The target was a PE domain-containing protein from Cellulomonadaceae, and the sequence used may represent a single domain of it. Its binding site was a long, largely nonpolar surface formed by helices and adjoining loops, with several polar and charged side chains among them. The starting design was a 73-residue minibinder with two helices lying along this surface. All structures and effects described here were obtained by computation rather than experiment.

Target sequence: MTQVRVELDALRRAASEHQAIADSYAAVESQRLAADLPRGSLGKLPQADEVQAAFDARYQGLGEALAALQEIYRNIGDGLVATADGYATGDDSVSALLTQLQARL

Starting binder sequence: ESIKEIIKKLKEIIKNVDNAQEKNDDSIEDIEEQGGGLDEEIVKKLIKISKKAGDIVKDLKKLVEKIEKILKQ

Backbone model:
């Protein structure tokens, strides 16, 4: 009884921690969207065009990486919530799943 | 000036990505050491994409320095 509640609390804490990491990446993505380097900011020289293009490629690539990291952490967190919720509603079947999860830790 | 303001925002983004990456690194270490019950394929994907984000940020730091040198000319 007390040991089961401690393990349920640990699952929900882990879920929150992973969702918080996803939220951190989402917040950075919002900041990235506000900090685009406007076309022409570096003038019309050929060197400025190359620096702008390199920036644009990294800006786009960073957005893709942030979205993927957010998605991965969100899925991990949501999966941990689903495991914890299943345990709270089904004693015998969830106890078997929780034991299996702990064995894999 | 407008370009200087954009550079300041980019430096803040770089800093905040570095902070998020520290939490990410801690999470990966915990998962690998304690076994977080995660599929090995998910952990490999997480490590790969984390490295990609870190490499992009490193390149952005270099580009910001180059832009700052151009602005000082």
């Amino acid at each position: 009884m007390t040991q089961v509640r401690v393990e349920l609390d640990a699952l929900r804490r882990a879920a929150s921690e992973h969702q918080a990491i996803a939220d951190s990446y989402a917040a950075v993505e919002s900041q990235r969207l506000a900090a685009d380097l406007p076309r022409g900011s570096l003038g019309k020289l050929p060197q400025a065009d190359e620096v702008q293009a390199a920036f644009d490629a990294r800006y786009q690539g960073l957005g893709e990486a942030l979205a993927a990291l957010q998605e991965i952490y969100r899925n991990i967190g949501d999966g941990l919530v689903a495991t914890a919720d299943g345990y709270a509603t089904g004693d015998d079947s969830v106890s078997a799943l929780l034991t299996q999860l702990q064995a894999r830790l | 000036e407008s370009i200087k303001e954009i550079i300041k925002k980019l430096k803040e983004i770089i800093k905040n990505v570095d902070n998020a990456q520290e939490k990410n690194d801690d999470s990966i270490e915990d998962i690998e050491e304690q076994g977080g019950g995660l599929d090995e394929e998910i952990v490999k994907k997480l490590i790969k994409i984390s490295k990609k984000a870190g490499d992009i940020v490193k390149d952005l730091k270099k580009l910001v320095e180059k832009i700052e040198k151009i602005l000082k000319q």

Each design was made from, and compared with, the current lead, initially the starting binder. Substitutions always refer to the binder.

Against the target, the Asn24Phe form was predicted to perform worse than the current lead. Asn24, in the first helix, had rested against target Tyr73 and hydrogen-bonded to it. Phenylalanine is a bulky, rigid side chain with no polar group, but the complex could not be modelled reliably, so the cause remained uncertain.

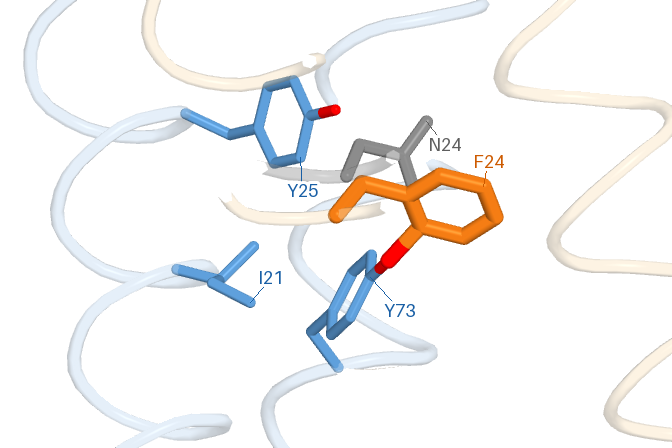
Asn24Phe beside target Ile21, Tyr25 and Tyr73, with the old side chain in gray, the new one in orange and target residues in blue. Throughout, dashed lines are the polar contacts of just the one model drawn; some don't hold up in repeat predictions, and the text doesn't count them.

Once Ile56Val was introduced, the binder became a weaker one in the prediction. Ile56, in the second helix, had lain against target Arg58, Gly61 and Leu62. Valine, one carbon smaller, may have underfilled the space beside the glycine, although no dependable binding geometry was obtained to check this.

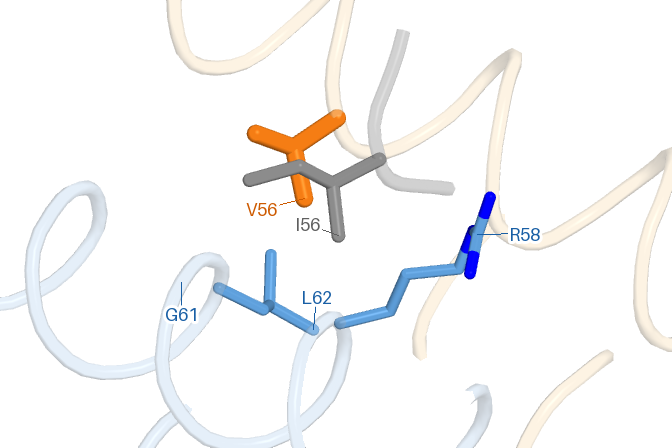
Ile56Val with target Arg58, Gly61 and Leu62.

The model suggested that Leu63Tyr left affinity for the target lower than before. Leu63, further along the second helix, had contacted target Ala54 and Phe55. A large aromatic ring may have fitted poorly there, but the placement of this variant was also too uncertain to interpret.

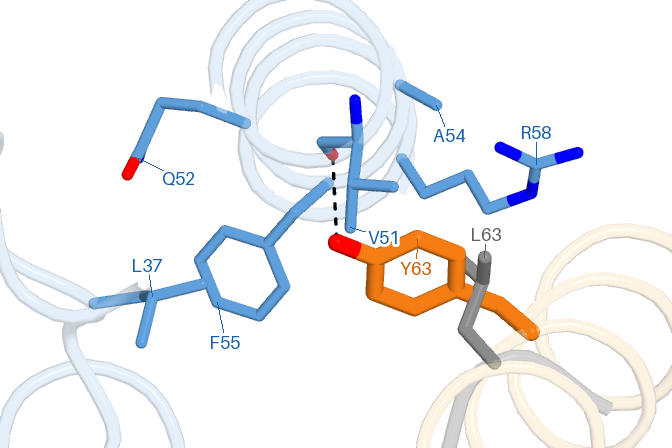
Leu63Tyr near target Val51, Ala54, Phe55 and Arg58.

The Ile13Val form was predicted to perform far better than the current lead. In the first helix, valine kept the contacts that isoleucine had made with target Gln31 and Arg32. Elsewhere, binder Lys9 gained contact with target Ala34, while binder Val17 lost contact with target Val28. The smaller side chain may have let the helix settle differently, though these shifts hardly explained so large a gain. Ile13Val was carried forward.

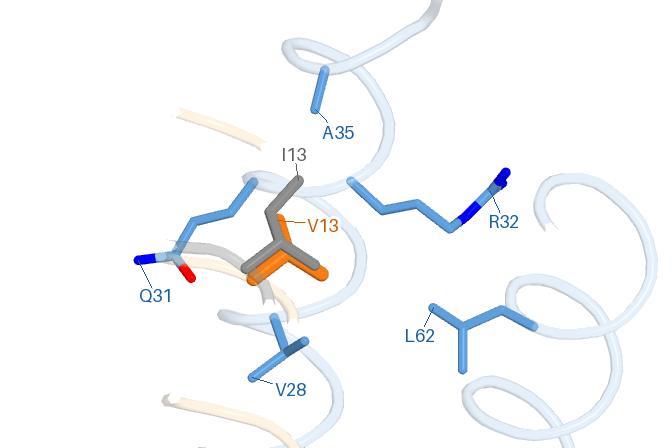
Ile13Val among target Val28, Gln31, Arg32 and Ala35.

With Leu46Met + Ile49Leu + Leu60Phe in the second helix, predicted binding became much weaker. Met46 added target Ile76 to the existing contacts with Ile72 and Tyr73. Leu49 exchanged target Ala65 for Ile72, and Phe60 reached target Tyr59 and Leu62 as well as Phe55 and Arg58. However, the salt bridge from binder Asp59 to target Arg58 was lost, as was the contact between binder Lys9 and target Ala34. The reshaped face may have disturbed the fit, but no single substitution could be blamed.

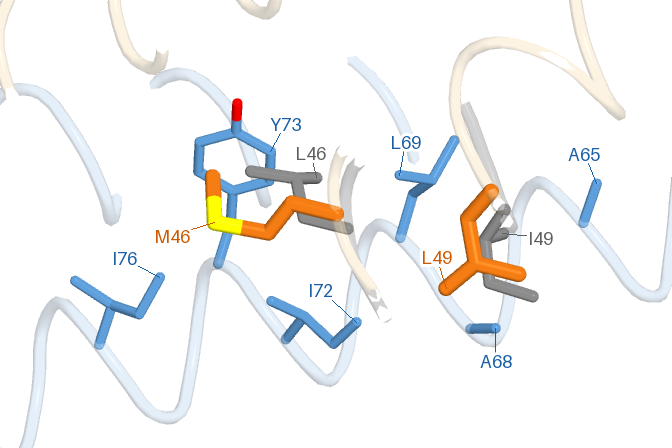
Leu46Met and Ile49Leu with target Ala65, Ala68, Leu69, Ile72, Tyr73 and Ile76.

According to the model, Leu63Trp left affinity far lower than before. Tryptophan contacted only target Ala54, as leucine did in the current lead, and binder Ile67 lost its hold on target Val51. Together with the tyrosine result, this suggested that a large ring at position 63 hindered the close approach of the helix.

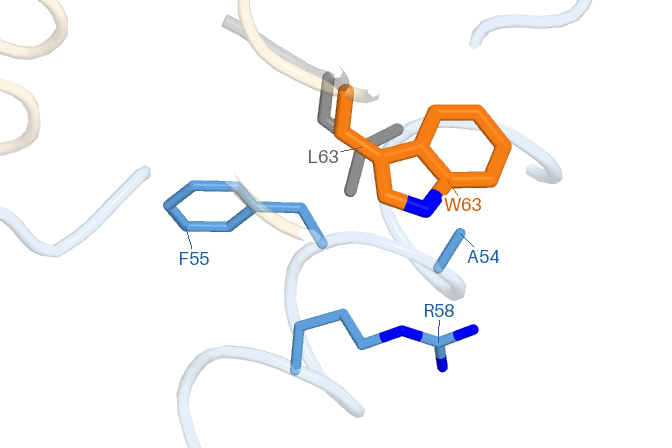
Leu63Trp beside target Ala54, Phe55 and Arg58.

The Asn16Asp form was expected to perform far worse against the target than the current lead. Both side chains at this first-helix position hydrogen-bonded to target Gln31, so the contacts did not explain the loss. One possibility was the greater cost of drawing a charged carboxylate out of water to meet a neutral partner.

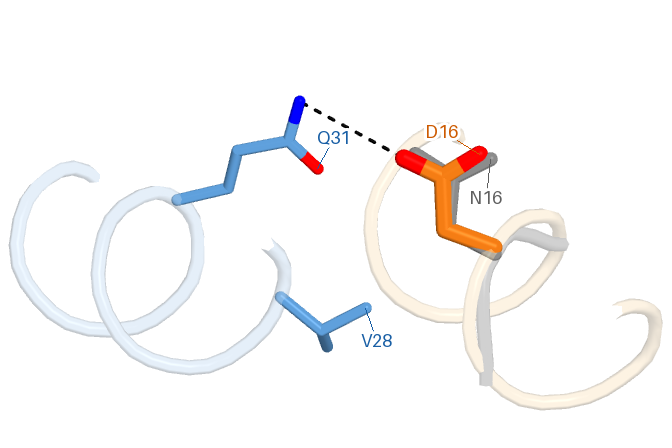
Asn16Asp with target Val28 and Gln31.

Once Asn24Arg was introduced, the binder was predicted to bind much more tightly. Arginine only grazed target Tyr73, giving up the hydrogen bond made by asparagine, and binder Ser27 also lost contact with that tyrosine. The contacts therefore did not account for the gain. Arginine favors helices more than asparagine does and, unlike phenylalanine, offers a flexible chain with a water-compatible tip, which may have suited this position. The substitution joined Ile13Val in the current lead.

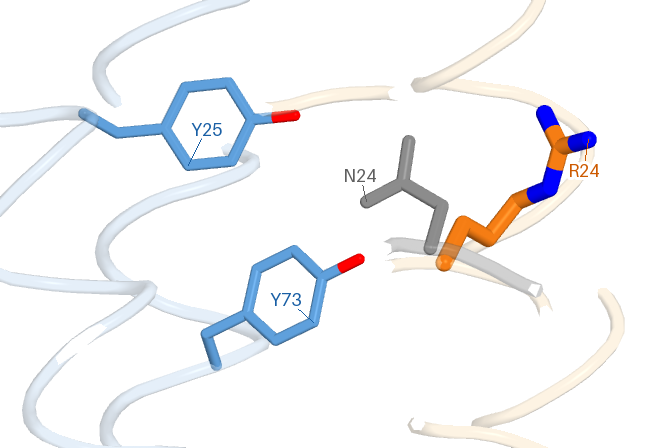
Asn24Arg near target Tyr25 and Tyr73.

The model suggested that Asp30Met left affinity about where it was. Asp30, late in the first helix, had contacted target His18 and sat close to the like charge of target Glu17. Methionine removed that pairing and met target Ala14 and Leu80 as well as His18. These apparently favorable changes brought no clear benefit, and the substitution was not kept.

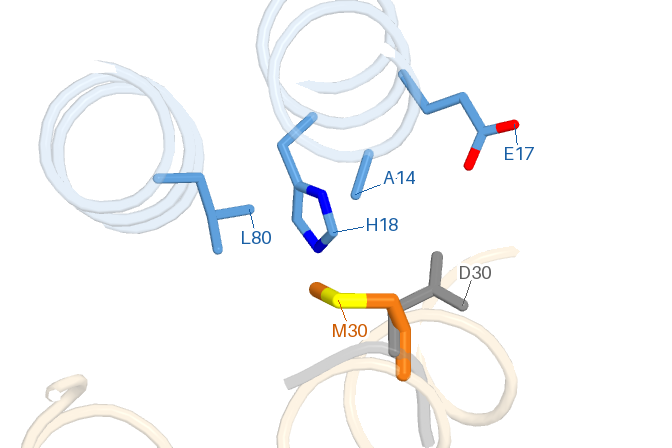
Asp30Met with target Ala14, Glu17, His18 and Leu80.

Against the target, the Glu12Ile form was predicted to perform on a par with the current lead. Glutamate and isoleucine each made only glancing contact with target Gln31, so this first-helix position was probably too peripheral for its charge to matter. Glu12 was retained.

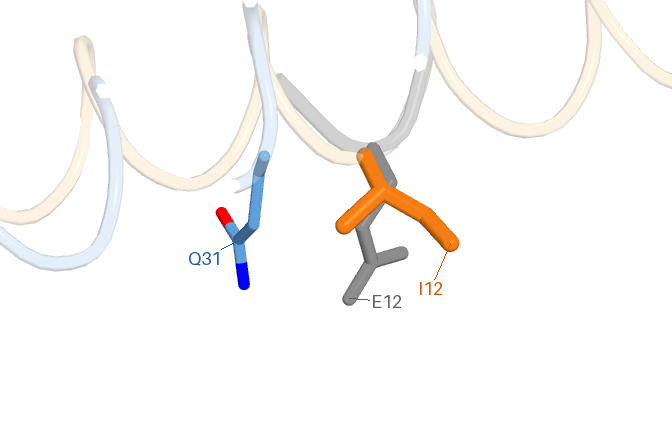
Glu12Ile beside target Gln31.

With Val64Ile, the modelled binder became neither tighter nor weaker. Neither side chain at this second-helix position made lasting contact with the target, consistent with the neutral result. A contact between binder Ile70 and target Pro46 disappeared without evident cost, and the current lead stood.

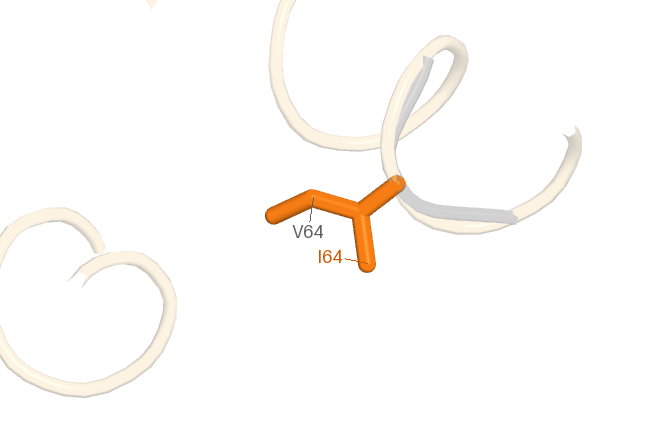
Val64Ile, with no target residue close enough to be drawn.

The calculations indicated that Ala20Phe + Ile31Tyr + Ser50Phe left affinity far lower than before. In the first helix, Phe20 spread from target Tyr25 to Ser24 and Val28, whereas Tyr31 gave up isoleucine's contact with target Ile76 and merely brushed His18. In the second, Phe50 pressed against target Leu69 and Tyr73, where serine had scarcely reached Leu69. Binder Lys23 lost contact with target Ile21, and binder Ser27 lost both its packing and its hydrogen bond with target His18. The added rings may have wedged the first helix away, though their effects were not separated.

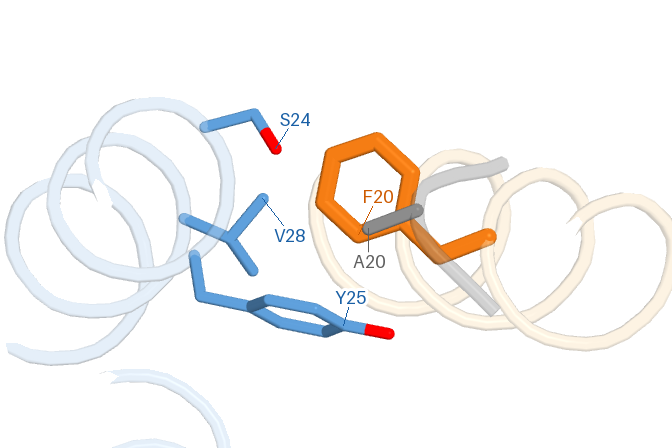
Ala20Phe with target Ser24, Tyr25 and Val28.

The Glu1Pro form was predicted to match the current lead. This position lay in the loop at the binder's amino terminus, where neither residue engaged the target persistently. The contact of binder Ile70 with target Pro46 again lapsed, and the substitution was not adopted.

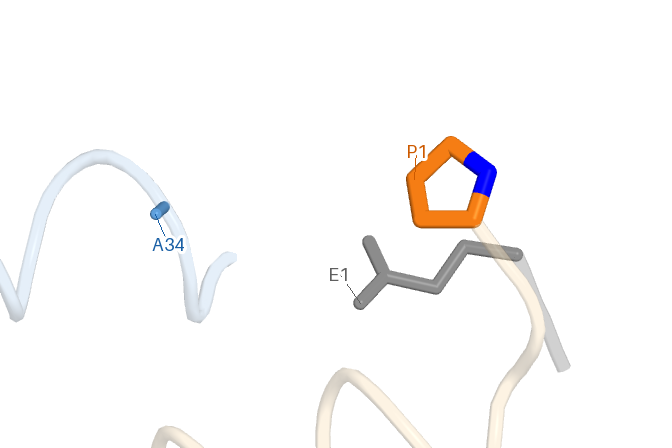
Glu1Pro near target Ala34.

Once Gln21Ser + Leu63Ile + Val64Ile were introduced, predicted binding was essentially unchanged. Ser21, in the first helix, only skimmed target Tyr25, as glutamine did in the current lead. Ile63 extended from target Ala54 to Phe55 and Arg58, Ile64 stayed clear of the target, and binder Ile3 lost contact with target Ser41. The combination was not carried forward.

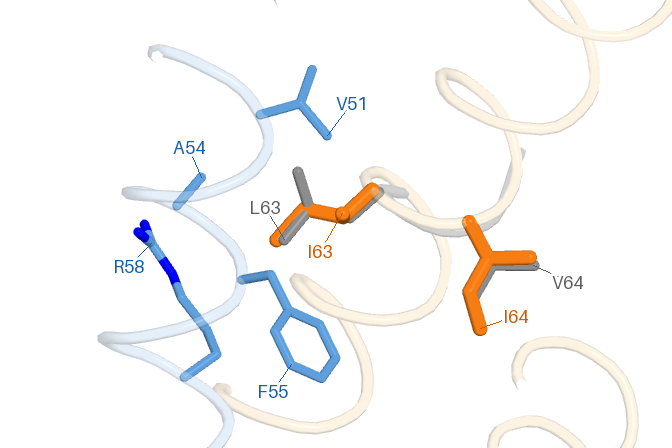
Leu63Ile and Val64Ile, shown with target Val51, Ala54, Phe55 and Arg58.

The model suggested that Leu63Ile alone also left affinity where it was. Isoleucine again reached target Ala54, Phe55 and Arg58, while binder Ile42 gained contact with target Asn75 and binder Ile70 lost target Pro46. Position 63 thus appeared to accept either medium-sized aliphatic residue, in contrast to the aromatic ones. Leu63 was retained.

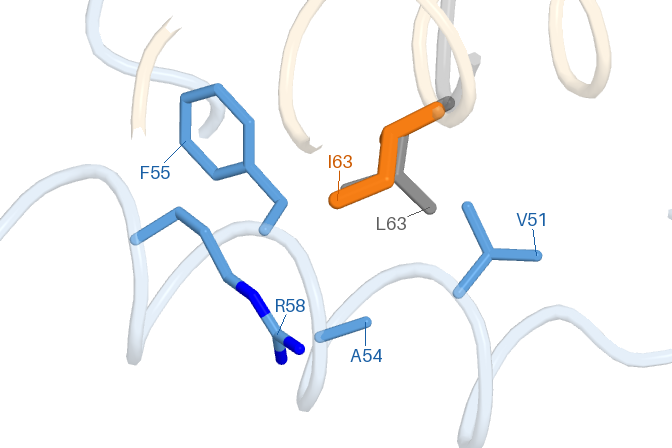
Leu63Ile with target Val51, Ala54, Phe55 and Arg58.

Against the target, the Ile6Leu form was computed to perform worse than the current lead. Ile6, early in the first helix, had contacted Ala35 and Leu37 in a target loop, whereas leucine reached only Leu37. Its different branching probably cost the Ala35 contact while supplying nothing in return.

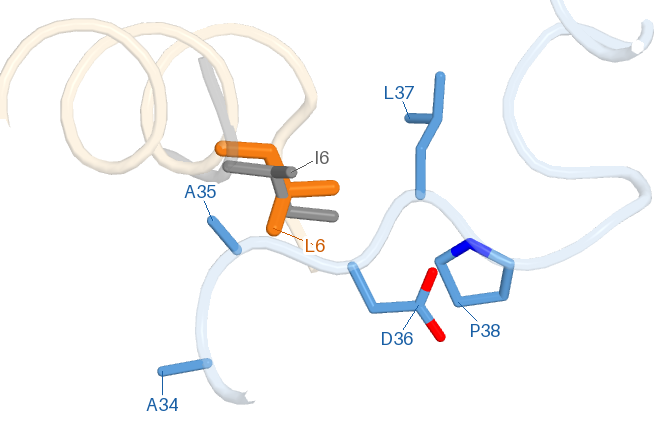
Ile6Leu against the target segment from Ala34 to Pro38.

With Ile3Pro + Asp30Phe + Gln34Asn in the first helix, the binder became tighter in the prediction. Pro3 kept contact with target Ser41 but not Leu42. Phe30 replaced the aspartate near target Glu17 and His18 and lay against target Leu11, Ala14 and Leu80. Asn34 gave up glutamine's contact with target Ala10 and only brushed Leu11. Elsewhere, binder Leu38, Ile42 and Leu63 gained target Gly79, Asn75 and Arg58, respectively, while binder Ile70 lost target Leu45 and Pro46. Burial of the ring in a nonpolar patch was a plausible contribution, but it was not isolated, and methionine there had been neutral. All three substitutions were carried forward.

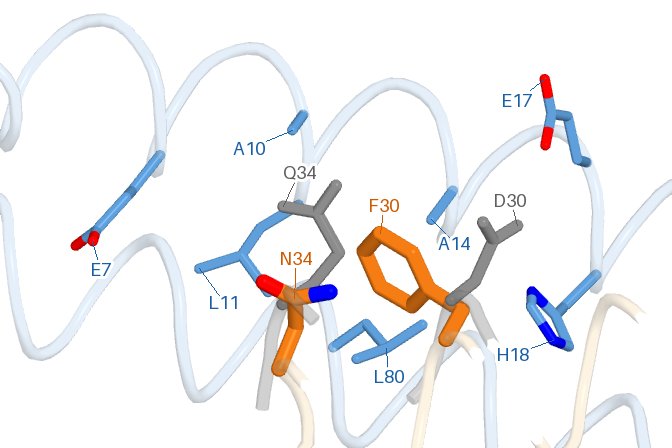
Asp30Phe and Gln34Asn with target Ala10, Leu11, Ala14, Glu17, His18 and Leu80.

The model indicated that Ile6Arg left affinity about the same. In the current lead, Ile6 contacted target Ala35, Asp36 and Leu37, whereas arginine engaged only Asp36, forming a salt bridge with it. The charge pair may have offset the lost nonpolar contacts, a compensation unavailable to leucine. Ile6 was retained.

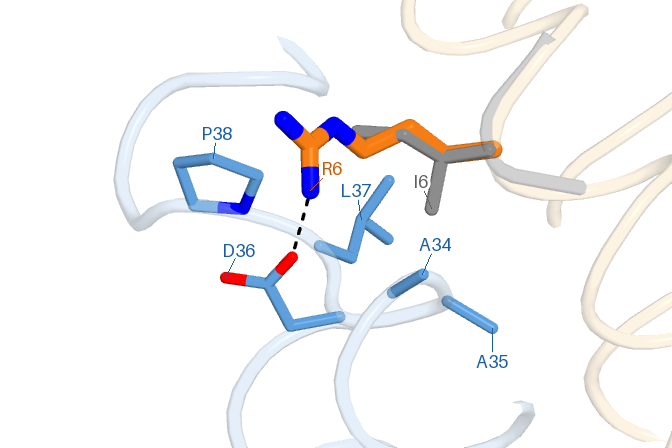
Ile6Arg beside target Ala35, Asp36 and Leu37.

The best design overall carried Ile3Pro + Ile13Val + Asn24Arg + Asp30Phe + Gln34Asn. It was predicted to bind far better than the starting binder, and its interface was modelled with confidence.

Final binder sequence: ESPKEIIKKLKEVIKNVDNAQEKRDDSIEFIEENGGGLDEEIVKKLIKISKKAGDIVKDLKKLVEKIEKILKQ

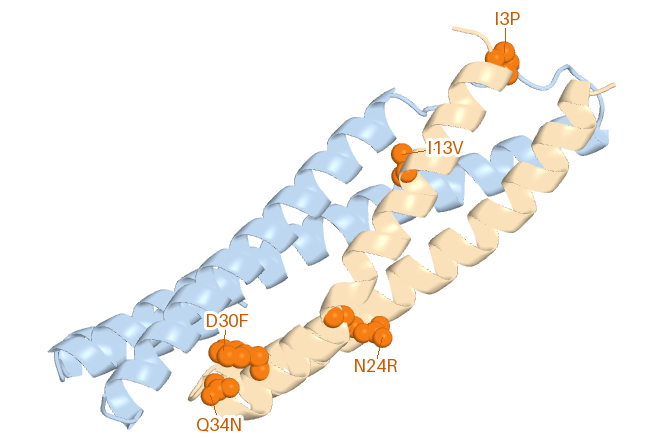
The final complex, with the target in pale blue, the binder in pale orange and side chains that differ from the start as orange spheres.

Overall, the predictions favored a binder presenting mostly medium-sized aliphatic side chains along this target's helices. On the second binder helix, Leu38, Ile42, Leu46 and Ile49 covered the target surface from Ala65 to Leu80, while Ile56, Leu60, Leu63, Ile67 and Ile70 continued along target Leu62, Arg58, Phe55 and Val51. Position 56 favored isoleucine over valine, and position 63 accepted leucine or isoleucine. On the first helix, the preferred residues were the smaller valine at 13, arginine at 24, and either isoleucine or a salt-bridging arginine at 6. Phenylalanine at 30, facing target Leu11, Ala14 and Leu80, was favored in combination with Pro3 and Asn34.

The favored polar contacts included hydrogen bonds from a neutral binder Asn16 to target Gln31 and from binder Ser27 to target His18, together with the salt bridge between binder Asp59 and target Arg58. The latter two were not tested directly, but each was lost in a design that fared far worse. Substitutions at binder positions 1, 12 and 64 made little difference. The predictions argued against aspartate at 16, leucine at 6, phenylalanine at 24, large aromatic rings at 63, and enlarging several interface residues at once, which added local contacts but cost others elsewhere.